Antibody variants against a Streptomyces DUF5133 protein

An arginine on a helix near the N terminus marks the site on this target, a DUF5133 domain-containing protein from Streptomyces. The starting antibody Fv surrounds it with aromatic rings and an aspartate. All structures and binding outcomes here are computed predictions, not measurements.

Target sequence: MIVPDPKVARTLLTRYATLRIAQSEGERPETARELQDVTYTLCVLMGTSDVGEAVAAADALLAPAGAVTTAGPGLFLAV

Starting design: VH: QVQLVQSGAEVKKPGASVKVSCKASGYTFTEFNIHWVRQAPGQGLEWMGYIRTNSGDTNYHQNFKDRVTMTRDTSISTAYMELSRLRSDDTAVYYCARSVGYDAVLLGMDPWGQGTTVTVSS VL: DIVMSQSPSSLSASVGDRVTITCKSSQSLYDSEFEDNYLAWYQQKPGKSPKLLIYWADKLQSGVPDRFSGSGSGTDFTLTISSLQPEDFATYYCQQYYSGWTFGQGTKLEIK

The predicted pose of the binder on its target:
């Protein structure tokens, strides 16, 4: 199995997140179509048919490994 | 469309507790996290913590960890923040704010609730 | 906590002026793997809740006028308003979200 390129995964996850926010502000045909395309591509990249699983897998792939116990930079409670 | 609507103003005595609600509408509540931020009169913004709306997991700033409890009820898309053992310096406007729930793609906080004024006076 | 320091604390400017506000963090906010900085800018008008302007240091939030821009990397960041409008009269906050969530103390922008 080929491990997904982290930059590709981050780009898709970022696009997915922004499209989900745009959809919640008012569904438009172009947003709905872009969301379907990103969803499909993200699911294919992460090897699953469920977008929720694909998002979780992409988020996990992008999280720092090892010494960091929570996902991703910037969400840690530093103090 | 997308809204966070908070409960009304509260007046409390020192030593009491306050529980502020934040009702979300116009989006999938469990997809995005809710933060709580307060602002004392004439002061800046102070982050208190957040709750992951899908799991209920919380992260509190060290200054509040002993006194704050954040919860949510997914059936009514509502987050809650309870602050106990109130002091006069807890007088502030308390805001809830939505963030993206994906750790690797942090897009800031948007939107914010209208704020809830909590006054603690002896 | 990562400490965020803004300057100036307040400033006055005229409609049409170019305005810059700076923000300095006690630690780098730069993610070298993805080449992004985890810094946001917010606008707060009196009596209102904050509004997100900029995320990832230089990305304009949807619906924000393009006279607002962000720049900088590492520990030093700048918010620029290219041509000040009457509705830009507000307090501006930077915020780091590299490790935890910490706001700067705010910069009050007054229009002459």
């Amino acid at each position: 199995m080929i491990v997904p390129d982290p930059k590709v995964a981050r780009t898709l996850l970022t696009r997915y997140a922004t499209l989900r926010i745009a959809q919640s502000e008012g569904e438009r045909p172009e947003t709905a179509r872009e969301l379907q395309d990103v969803t499909y591509t993200l699911c294919v990249l992460m090897g699953t048919s469920d977008v929720g699983e694909a998002v979780a897998a992409a988020d996990a792939l992008l999280a720092p490994a090892g010494a960091v116990t929570t996902a991703g930079p910037g969400l840690f409670l530093a103090v | 469309q997308v809204q966070l609507v908070q409960s009304g103003a509260e007046v409390k005595k020192p030593g009491a507790s306050v529980k502020v609600s934040c009702k979300a509408s116009g989006y999938t509540f469990t997809e995005f996290n809710i933060h709580w931020v307060r602002q004392a009169p004439g002061q800046g913004l102070e982050w208190m913590g957040y709750i992951r709306t899908n799991s209920g997991d919380t992260n509190y700033h060290q200054n509040f960890k002993d006194r704050v409890t954040m919860t949510r009820d997914t059936s009514i898309s509502t987050a809650y923040m309870e602050l106990s053992r109130l002091r006069s310096d807890d007088t502030a406007v308390y805001y809830c704010a939505r963030s993206v729930g994906y750790d690797a793609v942090l897009l800031g906080m948007d939107p914010w609730g209208q704020g809830t004024t909590v006054t603690v006076s002896s | 906590d990562i400490v965020m320091s803004q300057s100036p604390s307040s400033l006055s400017a005229s409609v049409g002026d170019r305005v810059t506000i700076t923000c300095k963090s006690s630690q780098s906010l730069y993610d070298s793997e993805f080449e992004d900085n985890y810094l946001a800018w917010y606008q707060q008008k009196p009596g209102k809740s904050p509004k997100l302007l900029i995320y990832w240091a230089d990305k304009l939030q949807s619906g924000v006028p393009d006279r607002f821009s962000g720049s900088g990397s590492g520990t030093d960041f700048t918010l620029t308003i290219s041509s000040l409008q009457p509705e830009d009269f507000a307090t501006y906050y930077c915020q780091q979200y590299y490790s935890g969530w910490t706001f700067g103390q705010g910069t009050k922008l007054e229009i002459k």

Numbering runs sequentially along each chain rather than by an antibody scheme. Binder residues carry VH or VL, and unprefixed residues are the target's. The arginine, R10, faces VL, while the third VH loop, CDR-H3, lies against helical residues including L13, Y16 and D59. Each trial is built on, and compared with, the best design so far, called the parent sequence.

Trial 1 changes D to I at VH position 103, where the aspartate hydrogen-bonds to D59 through its backbone despite their like charges. Computed binding goes down sharply. No reliable pose emerges, so contacts cannot explain the loss.

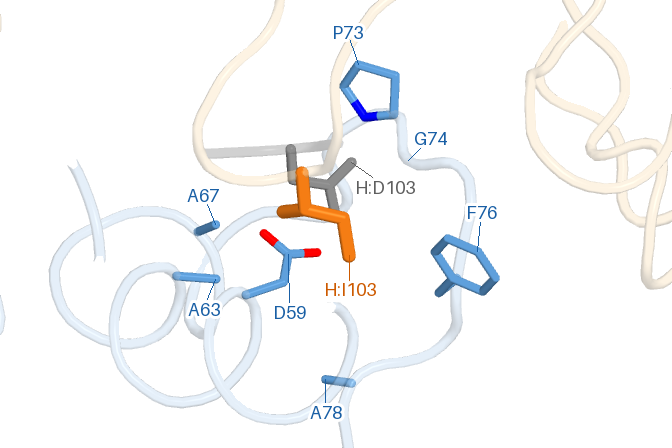
D to I at VH position 103, with the old side chain gray, the new one orange, and target residues including D59 and A63 blue. Each close-up shows one of several predicted models, with close polar atoms joined by dashes; the text counts only contacts that most of the models share.

Trial 2 changes A to L at VH position 104, which rests against D59 and L62. The modelled interaction gets weaker. Leucine keeps the backbone hydrogen bond to D59 but stops packing against it, touching L62, A63, F76 and L77. A bulky hydrocarbon may fit poorly beside that acid.

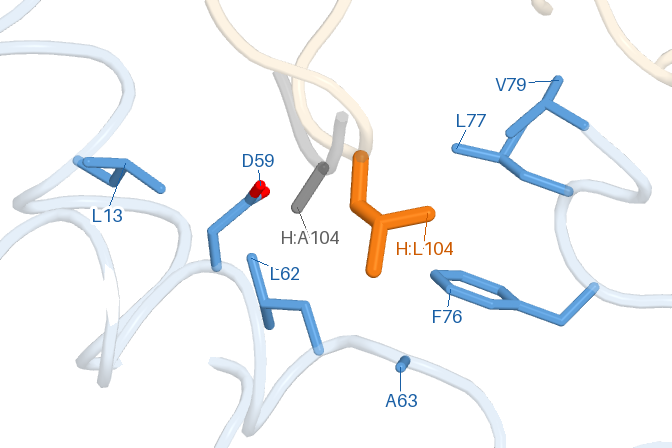
A to L at VH position 104, with D59, L62, A63, F76 and L77.

Trial 3 combines D to I at VL position 31 with Y to L at VL position 97. Both original residues graze P73, and the tyrosine also brushes G74. Computed binding is essentially unchanged, and the parent sequence stays. The pose shifts and neither replacement holds a contact, suggesting that those light touches contribute little.

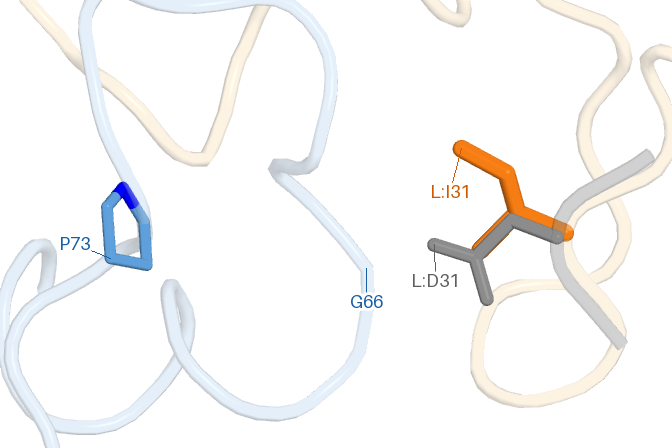
D to I at VL position 31, with G66 and P73.

Trial 4 pairs D to T at VL position 31 with E to K at VL position 35. These acids skim P73 and K7, respectively. The calculation disfavors the pair. Neither new residue engages the target steadily, and in the shifted pose VH F32 leaves I21 and VL F34 leaves P6. Either edit could be responsible.

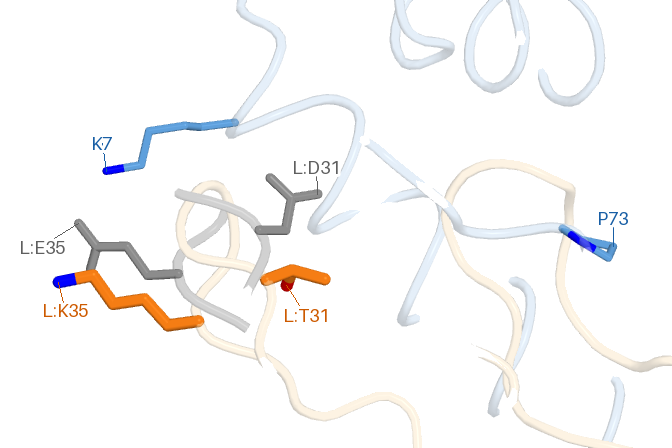
D to T at VL position 31 and E to K at VL position 35, with K7 and P73.

Trial 5 changes Q to Y at VL position 61, in CDR-L2, where glutamine has no lasting target contact. Computed binding goes up, and the edit joins the parent sequence. Tyrosine lies against I21, and its ring probably helps by covering that hydrophobic side chain. Contacts with P73 and G74 also appear elsewhere.

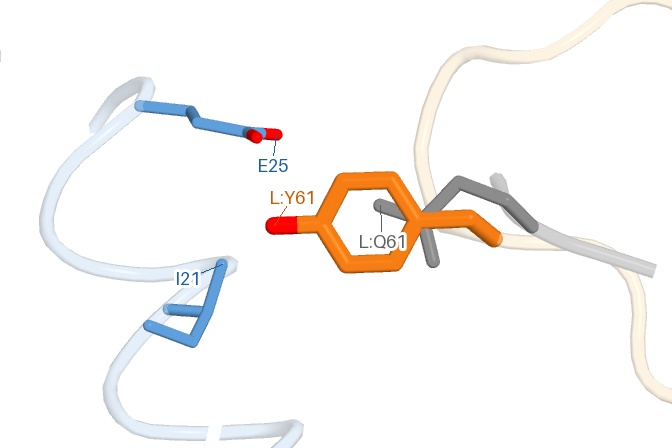
Q to Y at VL position 61, with I21 and E25.

Trial 6 changes Y to W at VL position 38, in CDR-L1. The tyrosine hydrogen-bonds to R10 and touches P73 and G74. This edit is disfavored by the calculation. Tryptophan makes no steady contact, and a new salt bridge between VL E35 and K7 does not compensate. R10 likely needs the hydrogen-bond acceptor that tyrosine supplies.

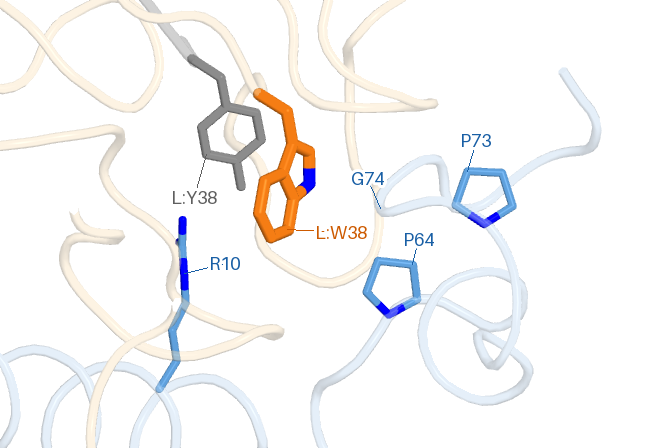
Y to W at VL position 38, with R10, P73 and G74.

Trial 7 combines A to N at VH position 104 with W to Y at VL position 101. The alanine touches D59 and L62, and the tryptophan lies along T70, A71 and G72. The modelled interaction gets stronger, and both edits are carried forward. Asparagine keeps the existing backbone bond, adds a hydrogen bond to the backbone of D59 and meets L62 and A63, while the tyrosine has no stable contact. The added bond is a plausible cause, but neither edit is tested alone.

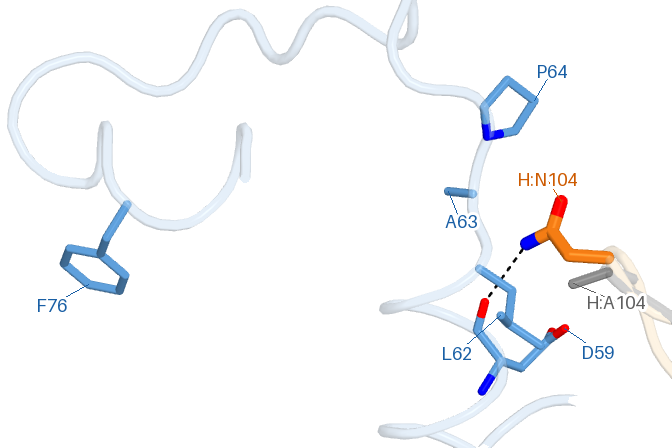
A to N at VH position 104, with D59, L62 and A63.

Trial 8 changes L to M at VH position 107, in CDR-H3, where leucine only just reaches T14 and T18. The calculation favors the edit, which enters the parent sequence. Methionine settles against T14 as VH V105 gives up that contact. Its flexible, unbranched chain may reach the helix more easily.

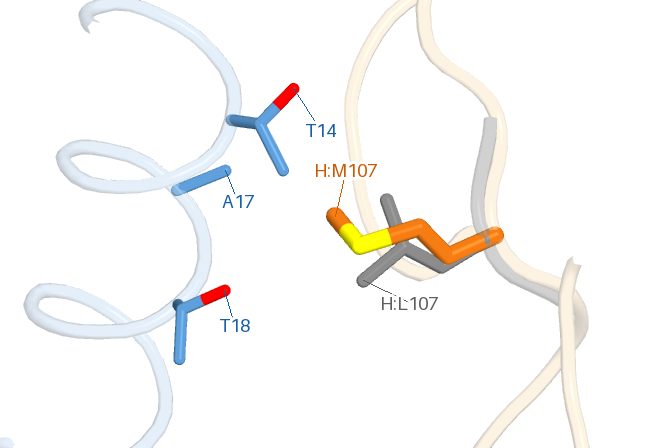
L to M at VH position 107, with T14, A17 and T18.

Trial 9 pairs Y to F at VH position 102 with N to G at VH position 104. The tyrosine covers L13, Y16, A17, V55 and D59, while the asparagine bonds to D59 and touches L62 and A63. Computed binding goes down. The pose moves, phenylalanine keeps all but the D59 contact, and glycine retains only its backbone bond. A looser hold around D59 may be the cost, though the edits cannot be separated.

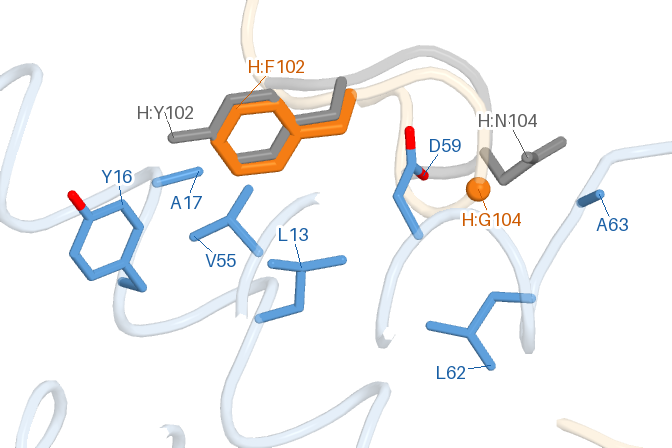
Y to F at VH position 102 and N to G at VH position 104, with L13, Y16, D59 and L62.

Trial 10 changes Y to W at VH position 27, a CDR-H1 residue that grazes S24. The modelled interaction stays about the same, and the edit is not kept. Tryptophan also merely grazes S24, so the larger ring apparently finds nothing more to cover.

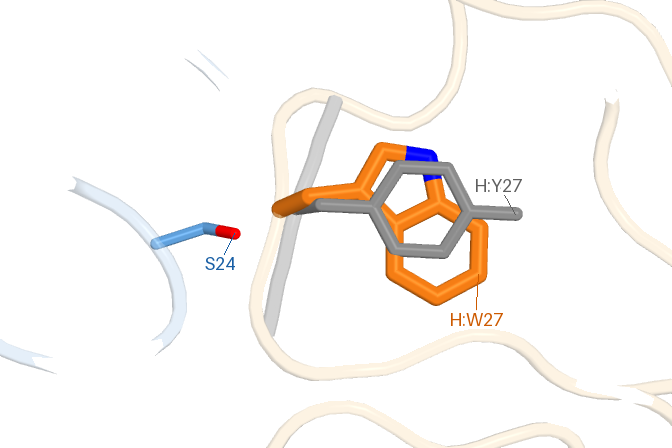
Y to W at VH position 27, with S24.

Trial 11 changes D to H at VH position 103, the acid whose backbone bonds to D59. The result is a weaker modelled interaction. Histidine preserves that bond, but the pose shifts, VH T28 loses a hydrogen bond to R20, and VH F32 and VH V100 leave I21. Since isoleucine also fares poorly here, aspartate may help set the loop's shape despite the nearby negative charge.

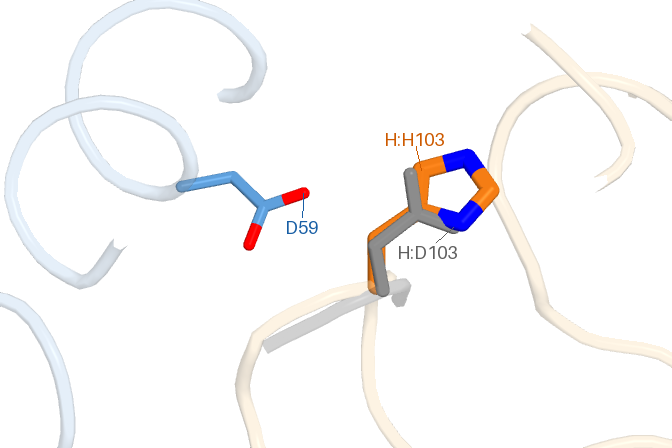
D to H at VH position 103, with D59.

Trial 12 changes F to N at VL position 34, whose ring extends from CDR-L1 across P6, K7, R10 and L62. Computed binding goes down steeply. The pose changes, and asparagine touches only R10. A small polar group probably cannot replace the broad nonpolar face that spans this patch.

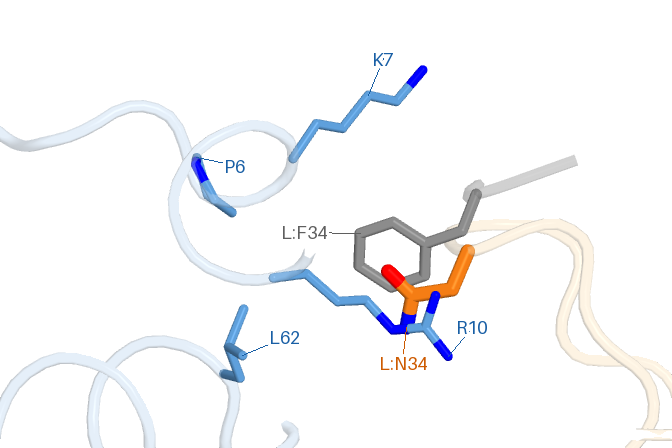
F to N at VL position 34, with P6, K7, R10 and L62.

Trial 13 combines E to D at VH position 31 with W to E at VL position 56. The original glutamate lies along R20 and forms a salt bridge with it, while the tryptophan covers R10 and T14. The pair is strongly disfavored by the calculation. The new acids form salt bridges with R20 and R10, respectively, but neither retains the packing. Charge pairing seems a poor substitute for covered surface here.

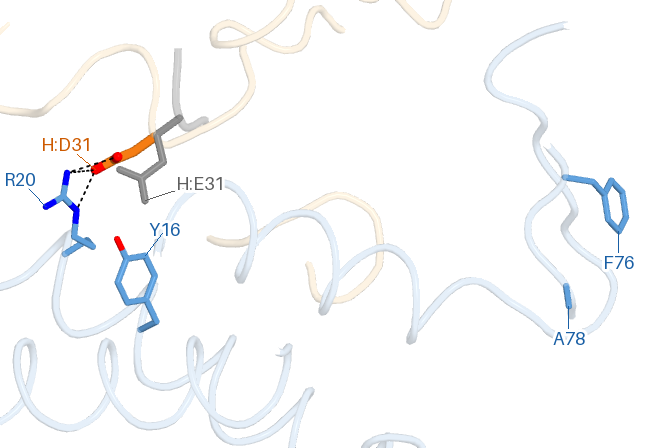
E to D at VH position 31, with Y16 and R20.

Trial 14 pairs T to Y at VH position 30, which has no regular target contact, with W to E at VL position 56, over R10 and T14. The modelled interaction gets weaker. Tyrosine finds no partner, and glutamate again trades packing for a salt bridge with R10. The shared edit points to the lost tryptophan, and the larger drop in trial 13 hints that shortening VH E31 also hurts, though neither is isolated.

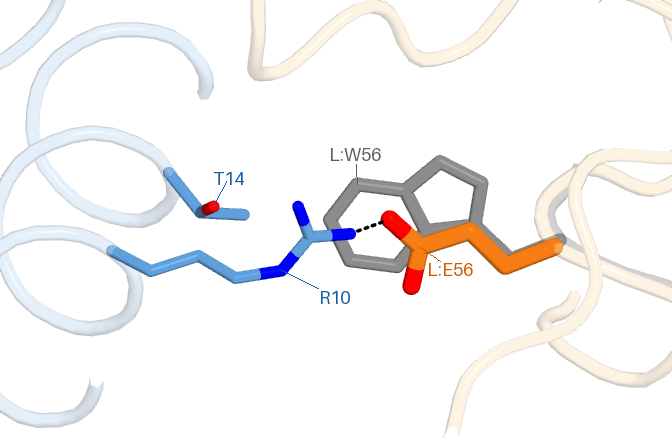
W to E at VL position 56, with R10 and T14.

Trial 15 combines N to A at VH position 104 with F to W at VL position 34. The asparagine engages D59, L62 and A63, and the phenylalanine spans P6, K7, R10 and L62. Computed binding goes down. Tryptophan touches the same residues, but alanine lacks the bond to the D59 backbone, the pose shifts, and VL Y38 loses its hydrogen bond to R10. The missing bonds may explain the decline, with each edit's share unknown.

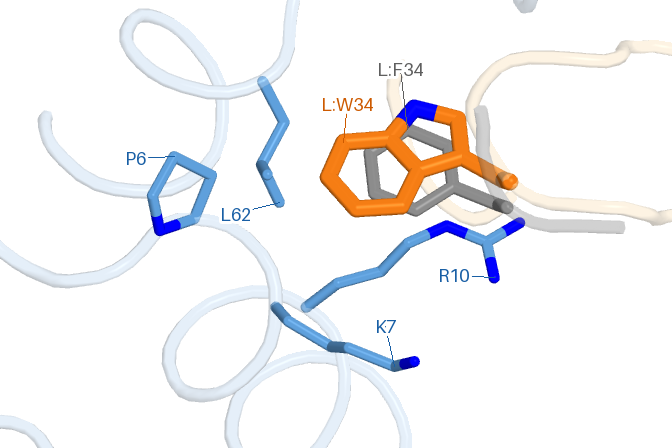
F to W at VL position 34, with P6, K7, R10 and L62 and the old binder overlaid on the new pose.

The best design is the parent sequence established in trial 8. It carries VH N104, VH M107, VL Y61 and VL Y101. Its interface is confidently predicted, and its computed binding is far better than that of the start.

Final design: VH: QVQLVQSGAEVKKPGASVKVSCKASGYTFTEFNIHWVRQAPGQGLEWMGYIRTNSGDTNYHQNFKDRVTMTRDTSISTAYMELSRLRSDDTAVYYCARSVGYDNVLMGMDPWGQGTTVTVSS VL: DIVMSQSPSSLSASVGDRVTITCKSSQSLYDSEFEDNYLAWYQQKPGKSPKLLIYWADKLYSGVPDRFSGSGSGTDFTLTISSLQPEDFATYYCQQYYSGYTFGQGTKLEIK

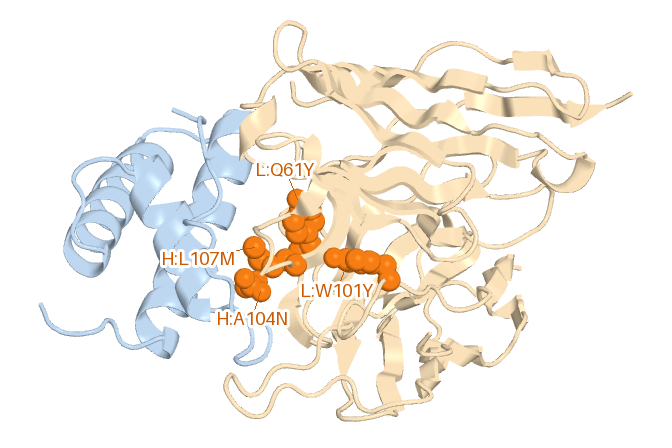
The final complex, with the target pale blue, the binder pale orange, and side chains that differ from the start as orange spheres.

The predictions favor a binder that packs against this target's arginines as well as pairing with their charges. Around R10, that means aromatic faces at VL F34 and VL W56, a hydrogen-bonding tyrosine at VL Y38 and an acid at VL D36. At R20, it means the long acidic side chain of VH E31. Along the same helical face, they favor VL Y61 over I21, flexible VH M107 against T14, and VH Y102 across L13, Y16 and A17. Beside D59, they favor keeping VH D103 and, on evidence from paired edits only, a compact hydrogen-bonding residue at VH N104.

The calculation disfavors trading the rings around R10 for small polar or acidic groups, placing tryptophan at VL position 38 or leucine at VH position 104, and replacing VH D103 simply because its charge looks misplaced. Edits at lightly touching positions on the rim bring no predicted gain in these trials.